Target, the bacterial CRISPR-associated endoribonuclease Cas2: MFVVISYDITDNKRRTKIHNILKSYGQWVQYSIFECDLTNTQYAKLRHRLSKLIKEDSDSIRFYFLGQCCQGKIERIGGEQPSDDTIFFA

Starting design, a 91-residue minibinder: SKEEERELERLIAEAMKIVELANKALKDPSLTEEAREKARRARELGERKLKEIQAEANEKNPKEYRRLITKATLALTIIRYAERQVKKAAQ

A model of the two together, with the target as the first chain:
């Protein structure tokens, strides 16, 4: 499944750790954006590793699924739900 | 800042160029219906995000340029995915 990942991490050390984890799963596009081609198992592991590092009251990670099985699905760790995300696949 | 504003304008222009190329490719009759639909939806998502970013940029709020740059990068990534799906299906 193809996943575009956007993250907003306030702490520099945590952001670097998250960036390095994401590099092992996919390609850095630019800024805080990665693109990854993942199996369900790889996604579950990635989400678990990221959830252990994030502080949900200050940080956020969003997963934009563009693959057939999960087209239009958005998952997140931390942060508020973006209002424009419900429009993506309506 | 002026540097951030220029970067945002560059990202928007690049994304619009890719949307035009994707639209031309979507007219390729060799695409499967499934591949065409996926690419069309991804392109439409990217276009909608770009329109939102352009509207917010017109409000000239400097605090928002960094957020808008990230949002534009996301839109460009989605649009490039759509173009790759169309190109792959045309082969």
């Amino acid at each position: 499944m193809f996943v575009v990942i956007s993250y907003d991490i306030t702490d520099n050390k945590r952001r670097t750790k998250i960036h390095n984890i994401l590099k092992s799963y996919g390609q850095w596009v630019q800024y805080s954006i990665f693109e990854c081609d993942l199996t369900n198992t790889q996604y579950a592991k990635l989400r678990h590793r990221l959830s252990k590092l994030i502080k949900e009251d200050s940080d956020s990670i969003r997963f934009y699924f563009l693959g057939q099985c999960c087209q239009g699905k958005i998952e997140r760790i931390g942060g508020e739900q973006p209002s424009d995300d419900t429009i993506f696949f309506a | 800042s002026k540097e951030e504003e220029r970067e945002l304008e560059r990202l928007i222009a690049e994304a619009m160029k890719i949307v035009e190329l994707a639209n031309k490719a979507l007219k390729d009759p060799s695409l499967t219906e499934e591949a065409r639909e996926k690419a069309r939806r991804a392109r439409e998502l990217g276009e909608r995000k770009l329109k939102e970013i352009q509207a917010e940029a017109n409000e000239k709020n400097p605090k928002e340029y960094r957020r808008l740059i990230t949002k534009a990068t996301l839109a460009l990534t989605i649009i490039r995915y759509a173009e790759r799906q169309v190109k792959k299906a045309a082969q």

The binder's third helix began against the target's strands, over Phe2, Val4, Ile33 and Tyr64 and the loop residues Tyr31 and Leu66. Its second helix reached target Gln68, Gln71, Asp84 and Phe88. All structures and outcomes here were computed predictions, not lab measurements. Each round mutated the parent sequence, meaning the best binder so far.

## Round 1: Thr73His

Thr73, in helix 3, packed against target Gln30, Tyr31 and Ile33. Set against the parent sequence, Thr73His had inferior predicted binding. No reliable pose emerged, perhaps because the imidazole ring was too bulky for this spot.

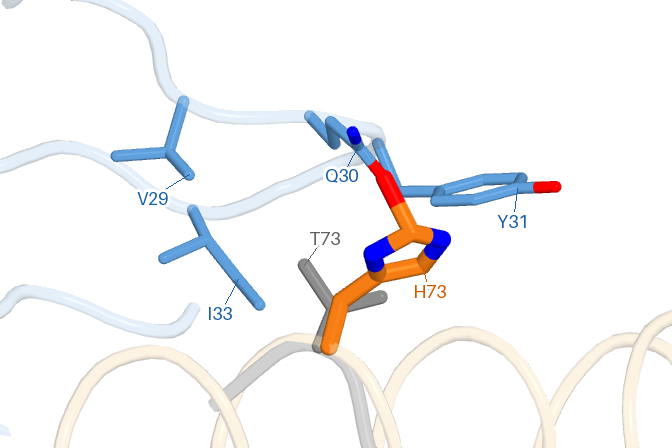
Thr73His beside target Gln30, Tyr31 and Ile33, with the old side chain gray, the new one orange and the target blue. Throughout, dashed lines are the polar contacts of just the one model drawn; only those that persist from model to model count as bonds in the text.

## Round 2: Arg84Trp

Arg84, in helix 3, formed a salt bridge with target Glu35. The Arg84Trp variant was predicted to bind less avidly than the parent. Its placement was uncertain, but losing the charge pair was a plausible cause.

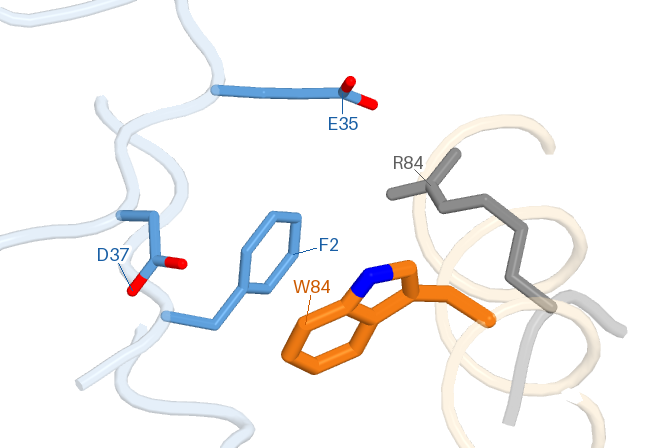
Arg84Trp with target Phe2, Glu35 and Asp37.

## Round 3: Leu74Ile

Leu74, in helix 3, rested on target Val4 and Tyr64. Bearing Leu74Ile, the binder had about the same modelled affinity and was not kept. An equally sized hydrophobic residue may have served similarly, though there was no dependable pose to confirm it.

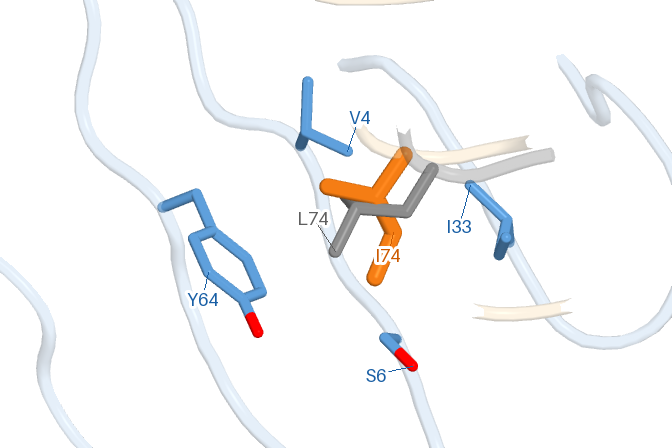
Leu74Ile among target Val4, Ser6, Ile33 and Tyr64.

## Round 4: Leu45Met

Leu45, in helix 2, touched target Phe88. The computed guess was that Leu45Met left binding essentially unchanged, so the parent stayed. Methionine lay against target Leu66 instead, apparently trading one hydrophobic contact for another.

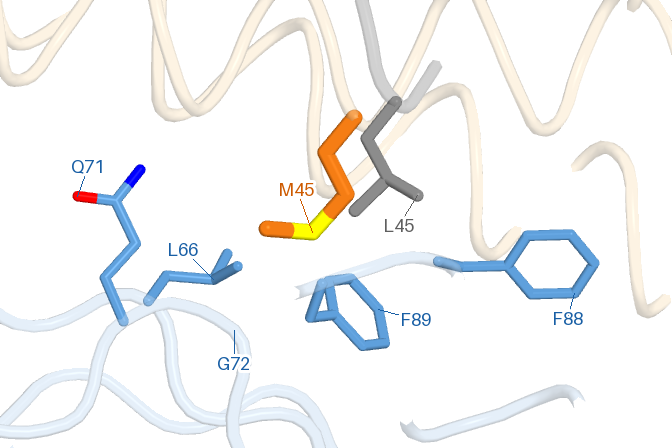
Leu45Met with target Leu66 and Phe88.

## Round 5: Arg41Tyr

Arg41, in helix 2, leaned on target Gln71. The predicted binding outlook for Arg41Tyr was strongly positive, and it became the parent sequence. Tyrosine packed against target Leu66, Gly72 and Ile87, a largely nonpolar patch that probably suited a ring better than a charge. Binder Leu45 also gained target Ile87, while binder Lys71 lost its salt bridge to target Asp84.

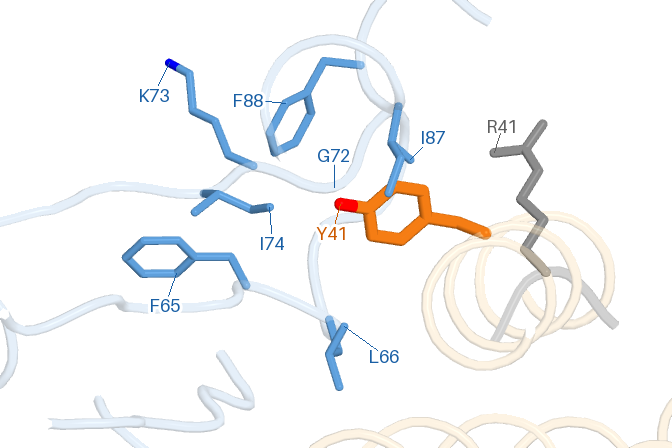
Arg41Tyr with target Leu66, Gly72 and Ile87.

## Round 6: Leu45Tyr

Leu45 now sat against target Tyr64 and Ile87. Put simply, Leu45Tyr made the modelled binder stick less tightly. The new ring only grazed Ile87, and binder Tyr41 lost target Leu66 and Gly72. A rigid ring may have disrupted packing where flexible methionine had been tolerated in the earlier parent.

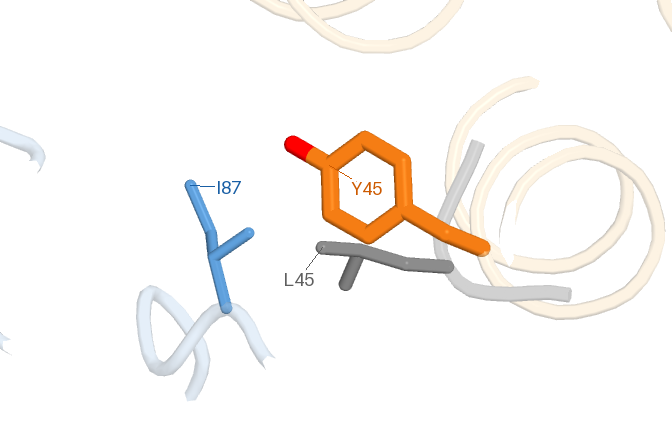
Leu45Tyr near target Ile87, with the old binder superimposed on the new pose.

## Round 7: Glu4Leu

Glu4, early in helix 1, had no consistent contact with the target. Compared with the parent, Glu4Leu showed far superior predicted binding and was carried forward alongside Arg41Tyr.

Leu4 made no lasting contact either, but the pose moved. In helix 1, Ile12 now met target Tyr64, and Met16 met target Tyr64 and Leu66. Binder Glu7 lost its hydrogen bond to target Tyr31, and binder Tyr41 left target Leu66 and Gly72. The new packing may have supplied the gain, although the contacts did not explain how Leu4 brought it about.

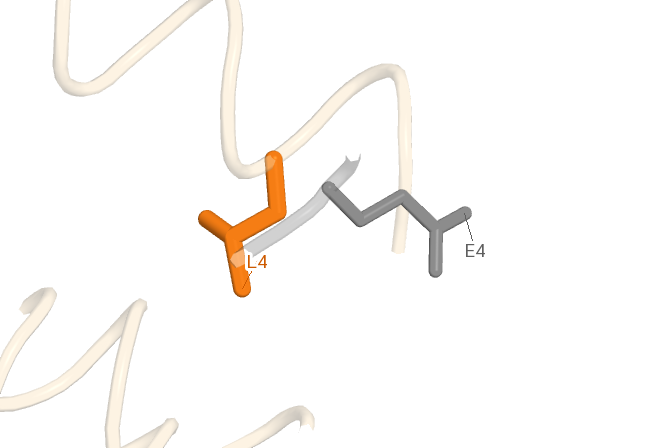
Glu4Leu, with the old binder superimposed on the new pose and no target residue close enough to draw.

## Round 8: Lys71Tyr

Lys71, in helix 3, sat near the like charge of target Arg62. The Lys71Tyr variant was expected to bind far less avidly than the parent. Tyrosine found no steady partner, and the binder shifted, pulling its Ile12 and Met16 off target Tyr64. Any relief of repulsion was apparently outweighed by that rearrangement.

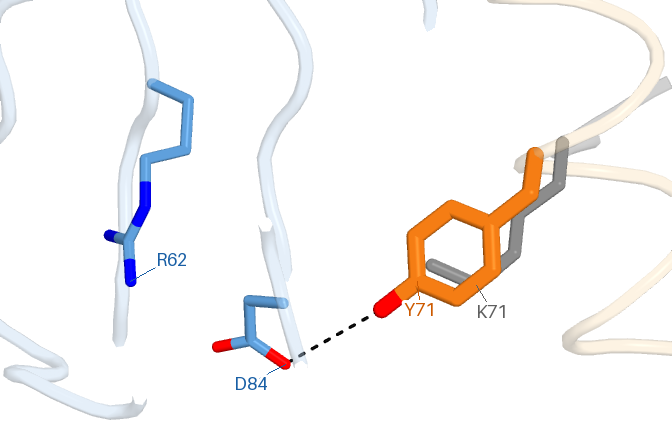
Lys71Tyr with target Arg62 and Asp84.

## Round 9: Asn23Tyr

Asn23, in helix 1, hydrogen-bonded to target Gln71 and the backbone of target Leu66, and touched target Gln68. With Asn23Tyr, the binder bound much less strongly in the prediction. Tyrosine held none of these contacts, and the pose slid back toward the earlier arrangement. The small amide had probably anchored helix 1.

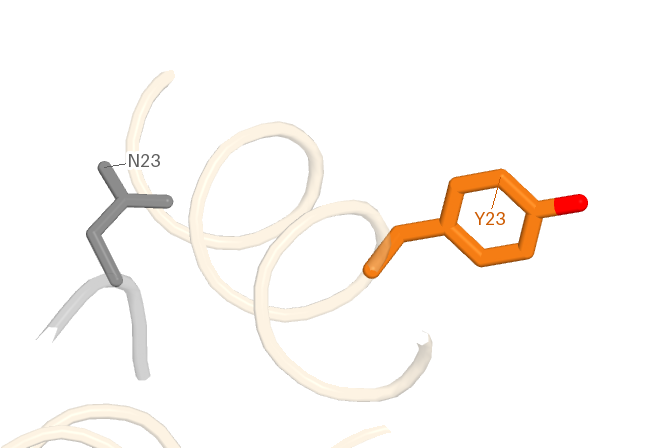
Asn23Tyr, with the old binder overlaid on the new pose and no target residue within drawing range.

## Round 10: Met16Ala

Met16, in helix 1, covered target Tyr64, Leu66 and Gly72. The prediction was that Met16Ala weakened binding greatly. Alanine was presumably too short to reach that patch. The pose changed, and binder Ile12, Val19 and Glu20 lost contacts too.

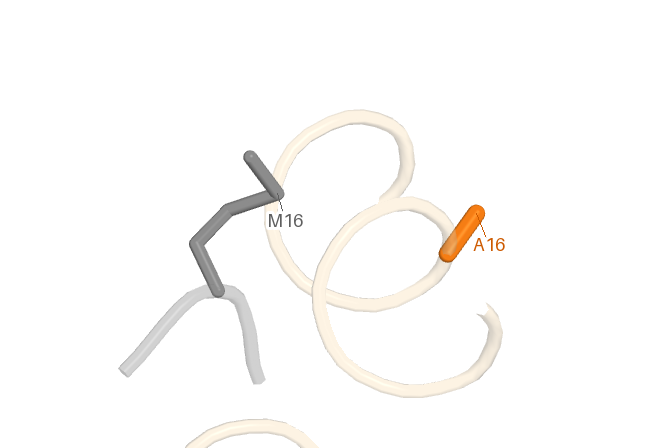
Met16Ala, with the old binder fitted onto the new pose and no target residue near enough to show.

## Round 11: Leu26Ala

Leu26, in helix 1, packed against target Gln68. For Leu26Ala, the computed outlook was strongly negative. Alanine lost that contact, and binder Ile12 and Met16 came away from target Tyr64 as the pose shifted. Leucine's bulk seemed to help hold the whole helix in place.

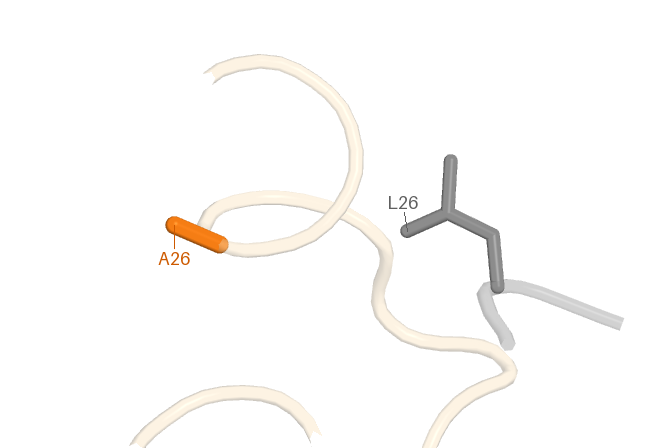
Leu26Ala, with the old binder overlaid on the new pose and no target residue close enough to draw.

## Round 12: Asn23His

The parent's Asn23 made its hydrogen bonds to target Leu66 and Gln71, alongside target Gln68. In short, Asn23His was predicted to make the binder stick far less tightly. Histidine made no stable contact, and the helix 1 packing on target Tyr64 was lost again. Although histidine can donate hydrogen bonds, its ring probably had the wrong geometry.

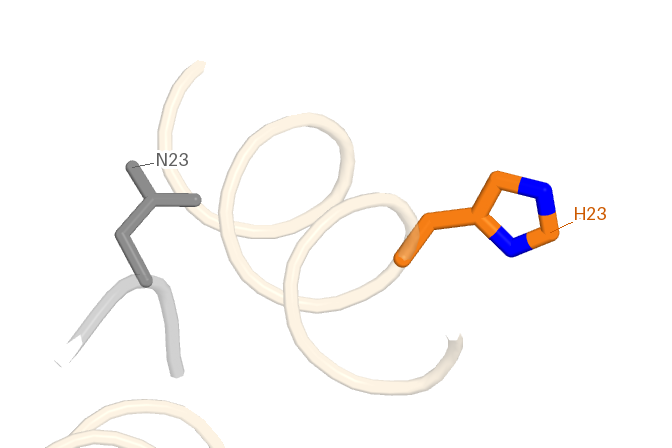
Asn23His, with the old binder superimposed on the new pose and no target residue within drawing range.

## Round 13: Arg84Tyr

By now Arg84 only brushed target Phe2 and Glu35. Measured against the parent's prediction, Arg84Tyr was far inferior in modelled binding. It gave no trustworthy pose. Such faint contacts did not explain the drop, though both aromatic replacements removed a positive charge near Glu35.

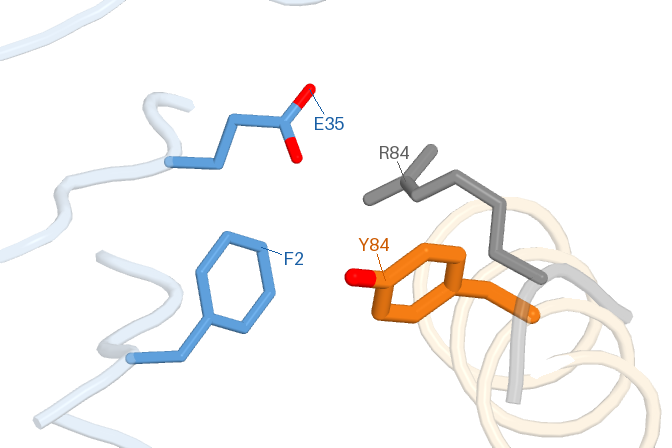
Arg84Tyr with target Phe2 and Glu35.

## Round 14: Asn23Asp

Asn23 linked helix 1 to the target's Leu66 backbone, Gln68 and Gln71. The Asn23Asp variant was predicted to bind less avidly than the parent. Aspartate kept the Gln68 contact but neither hydrogen bond. It has asparagine's shape without the donor NH2, which may explain why it lost ground, but less than the rings did.

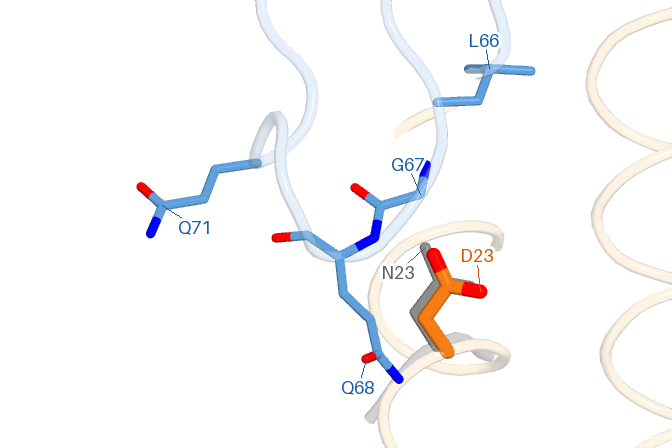
Asn23Asp with target Leu66, Gln68 and Gln71.

## Round 15: Tyr81Leu

Tyr81, in helix 3, lay against target Phe2 and Leu66. Carrying Tyr81Leu, the binder had much weaker predicted binding. No pose could be assigned with confidence. Hydrophobicity alone seemed insufficient, perhaps because leucine lacked the ring's reach and flat face.

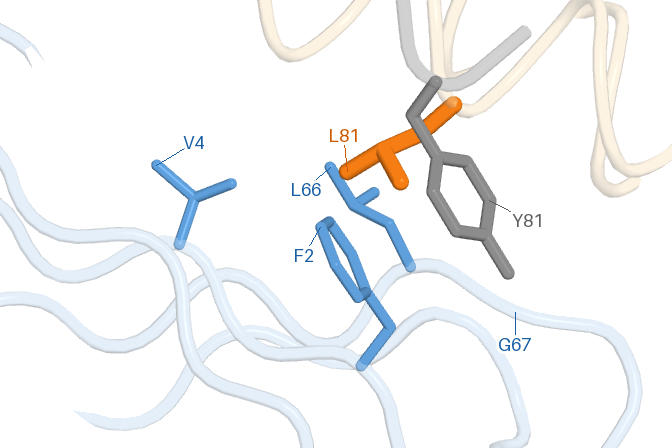
Tyr81Leu with target Phe2, Val4 and Leu66.

## Round 16: Leu74Phe

Leu74 now nestled among target Ser6, Ile33 and Tyr64. The computed verdict was that Leu74Phe weakened binding sharply. The pose was unresolved. Since isoleucine had been neutral in the starting design, the larger ring probably overfilled the space.

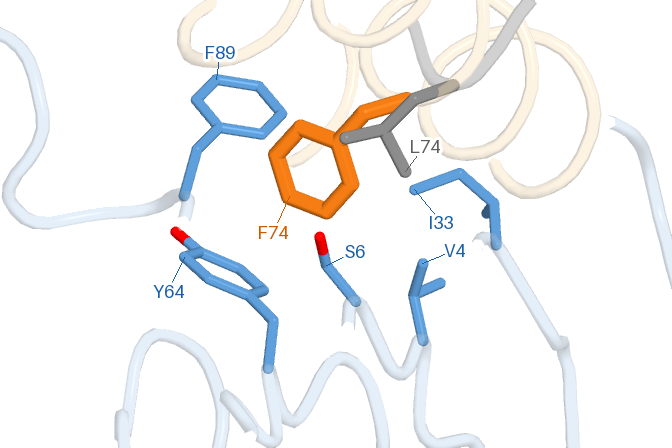
Leu74Phe among target Ser6, Ile33 and Tyr64.

## Round 17: Val19Tyr

Val19, in helix 1, touched target Leu66. The predicted outlook for Val19Tyr was negative. Tyrosine packed against target Leu66 and Gln71 and hydrogen-bonded to the Leu66 backbone. However, binder Asn23 lost its own bond to that backbone and its contact with target Gln68, so the new residue seemed to displace a more useful neighbor.

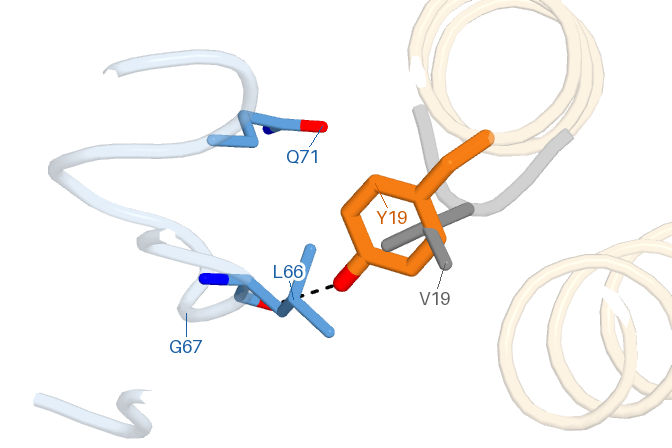
Val19Tyr with target Leu66, Gly67 and Gln71.

## Round 18: Tyr81Asp

The parent's Tyr81 spanned target Phe2 and Leu66. Simply put, Tyr81Asp made the modelled binder stick far less tightly. No convincing pose was found. Like leucine, aspartate lacked the ring, and its charge probably suited this nonpolar patch poorly.

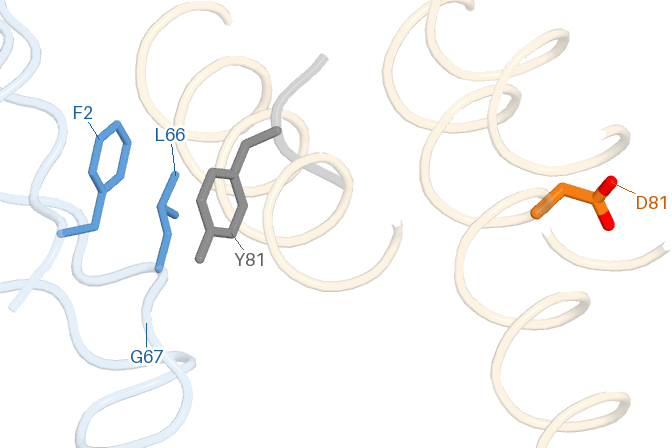
Tyr81Asp with target Phe2, Leu66 and Gly67, the variant overlaid on the earlier design's pose.

## What the target wanted

The best design carried Glu4Leu and Arg41Tyr, with a confidently modelled interface and far better predicted binding than the start: SKELERELERLIAEAMKIVELANKALKDPSLTEEAREKARYARELGERKLKEIQAEANEKNPKEYRRLITKATLALTIIRYAERQVKKAAQ

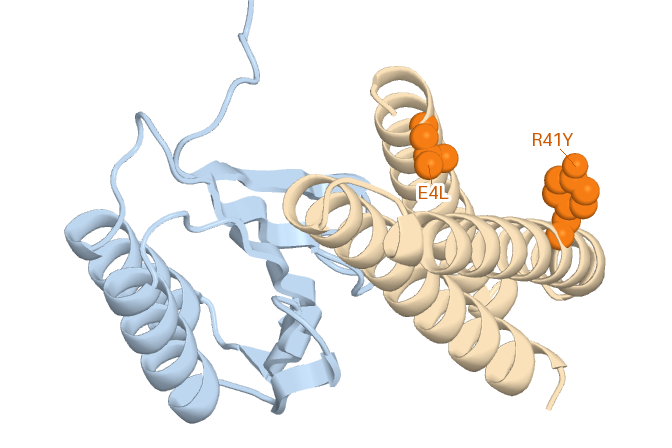
The final complex, with the target pale blue, the binder pale orange and the changed side chains as orange spheres.

Neither mutated residue ended up in steady contact with the target. The predictions favored helices 1 and 3 sharing the hydrophobic surface around target Tyr64 and Leu66. Helix 1 needed a long nonpolar side chain at 16, a compact one at 19, asparagine's amide at 23 and leucine's bulk at 26. Helix 3 did best with small threonine at 73 (tested only in the starting pose), a leucine-sized aliphatic residue at 74 and tyrosine at 81, over target Phe2 and Leu66. Salt bridges from binder Glu9 to target Arg62 and binder Arg67 to target Asp8 were present but untested.

The predictions argued against trimming binder Met16, Leu26 or Tyr81, against aspartate at 23, and against rings at 19, 23, 45, 71, 73, 74 or 84. They also favored checking the whole pose after each mutation, since a residue away from the interface could rearrange it.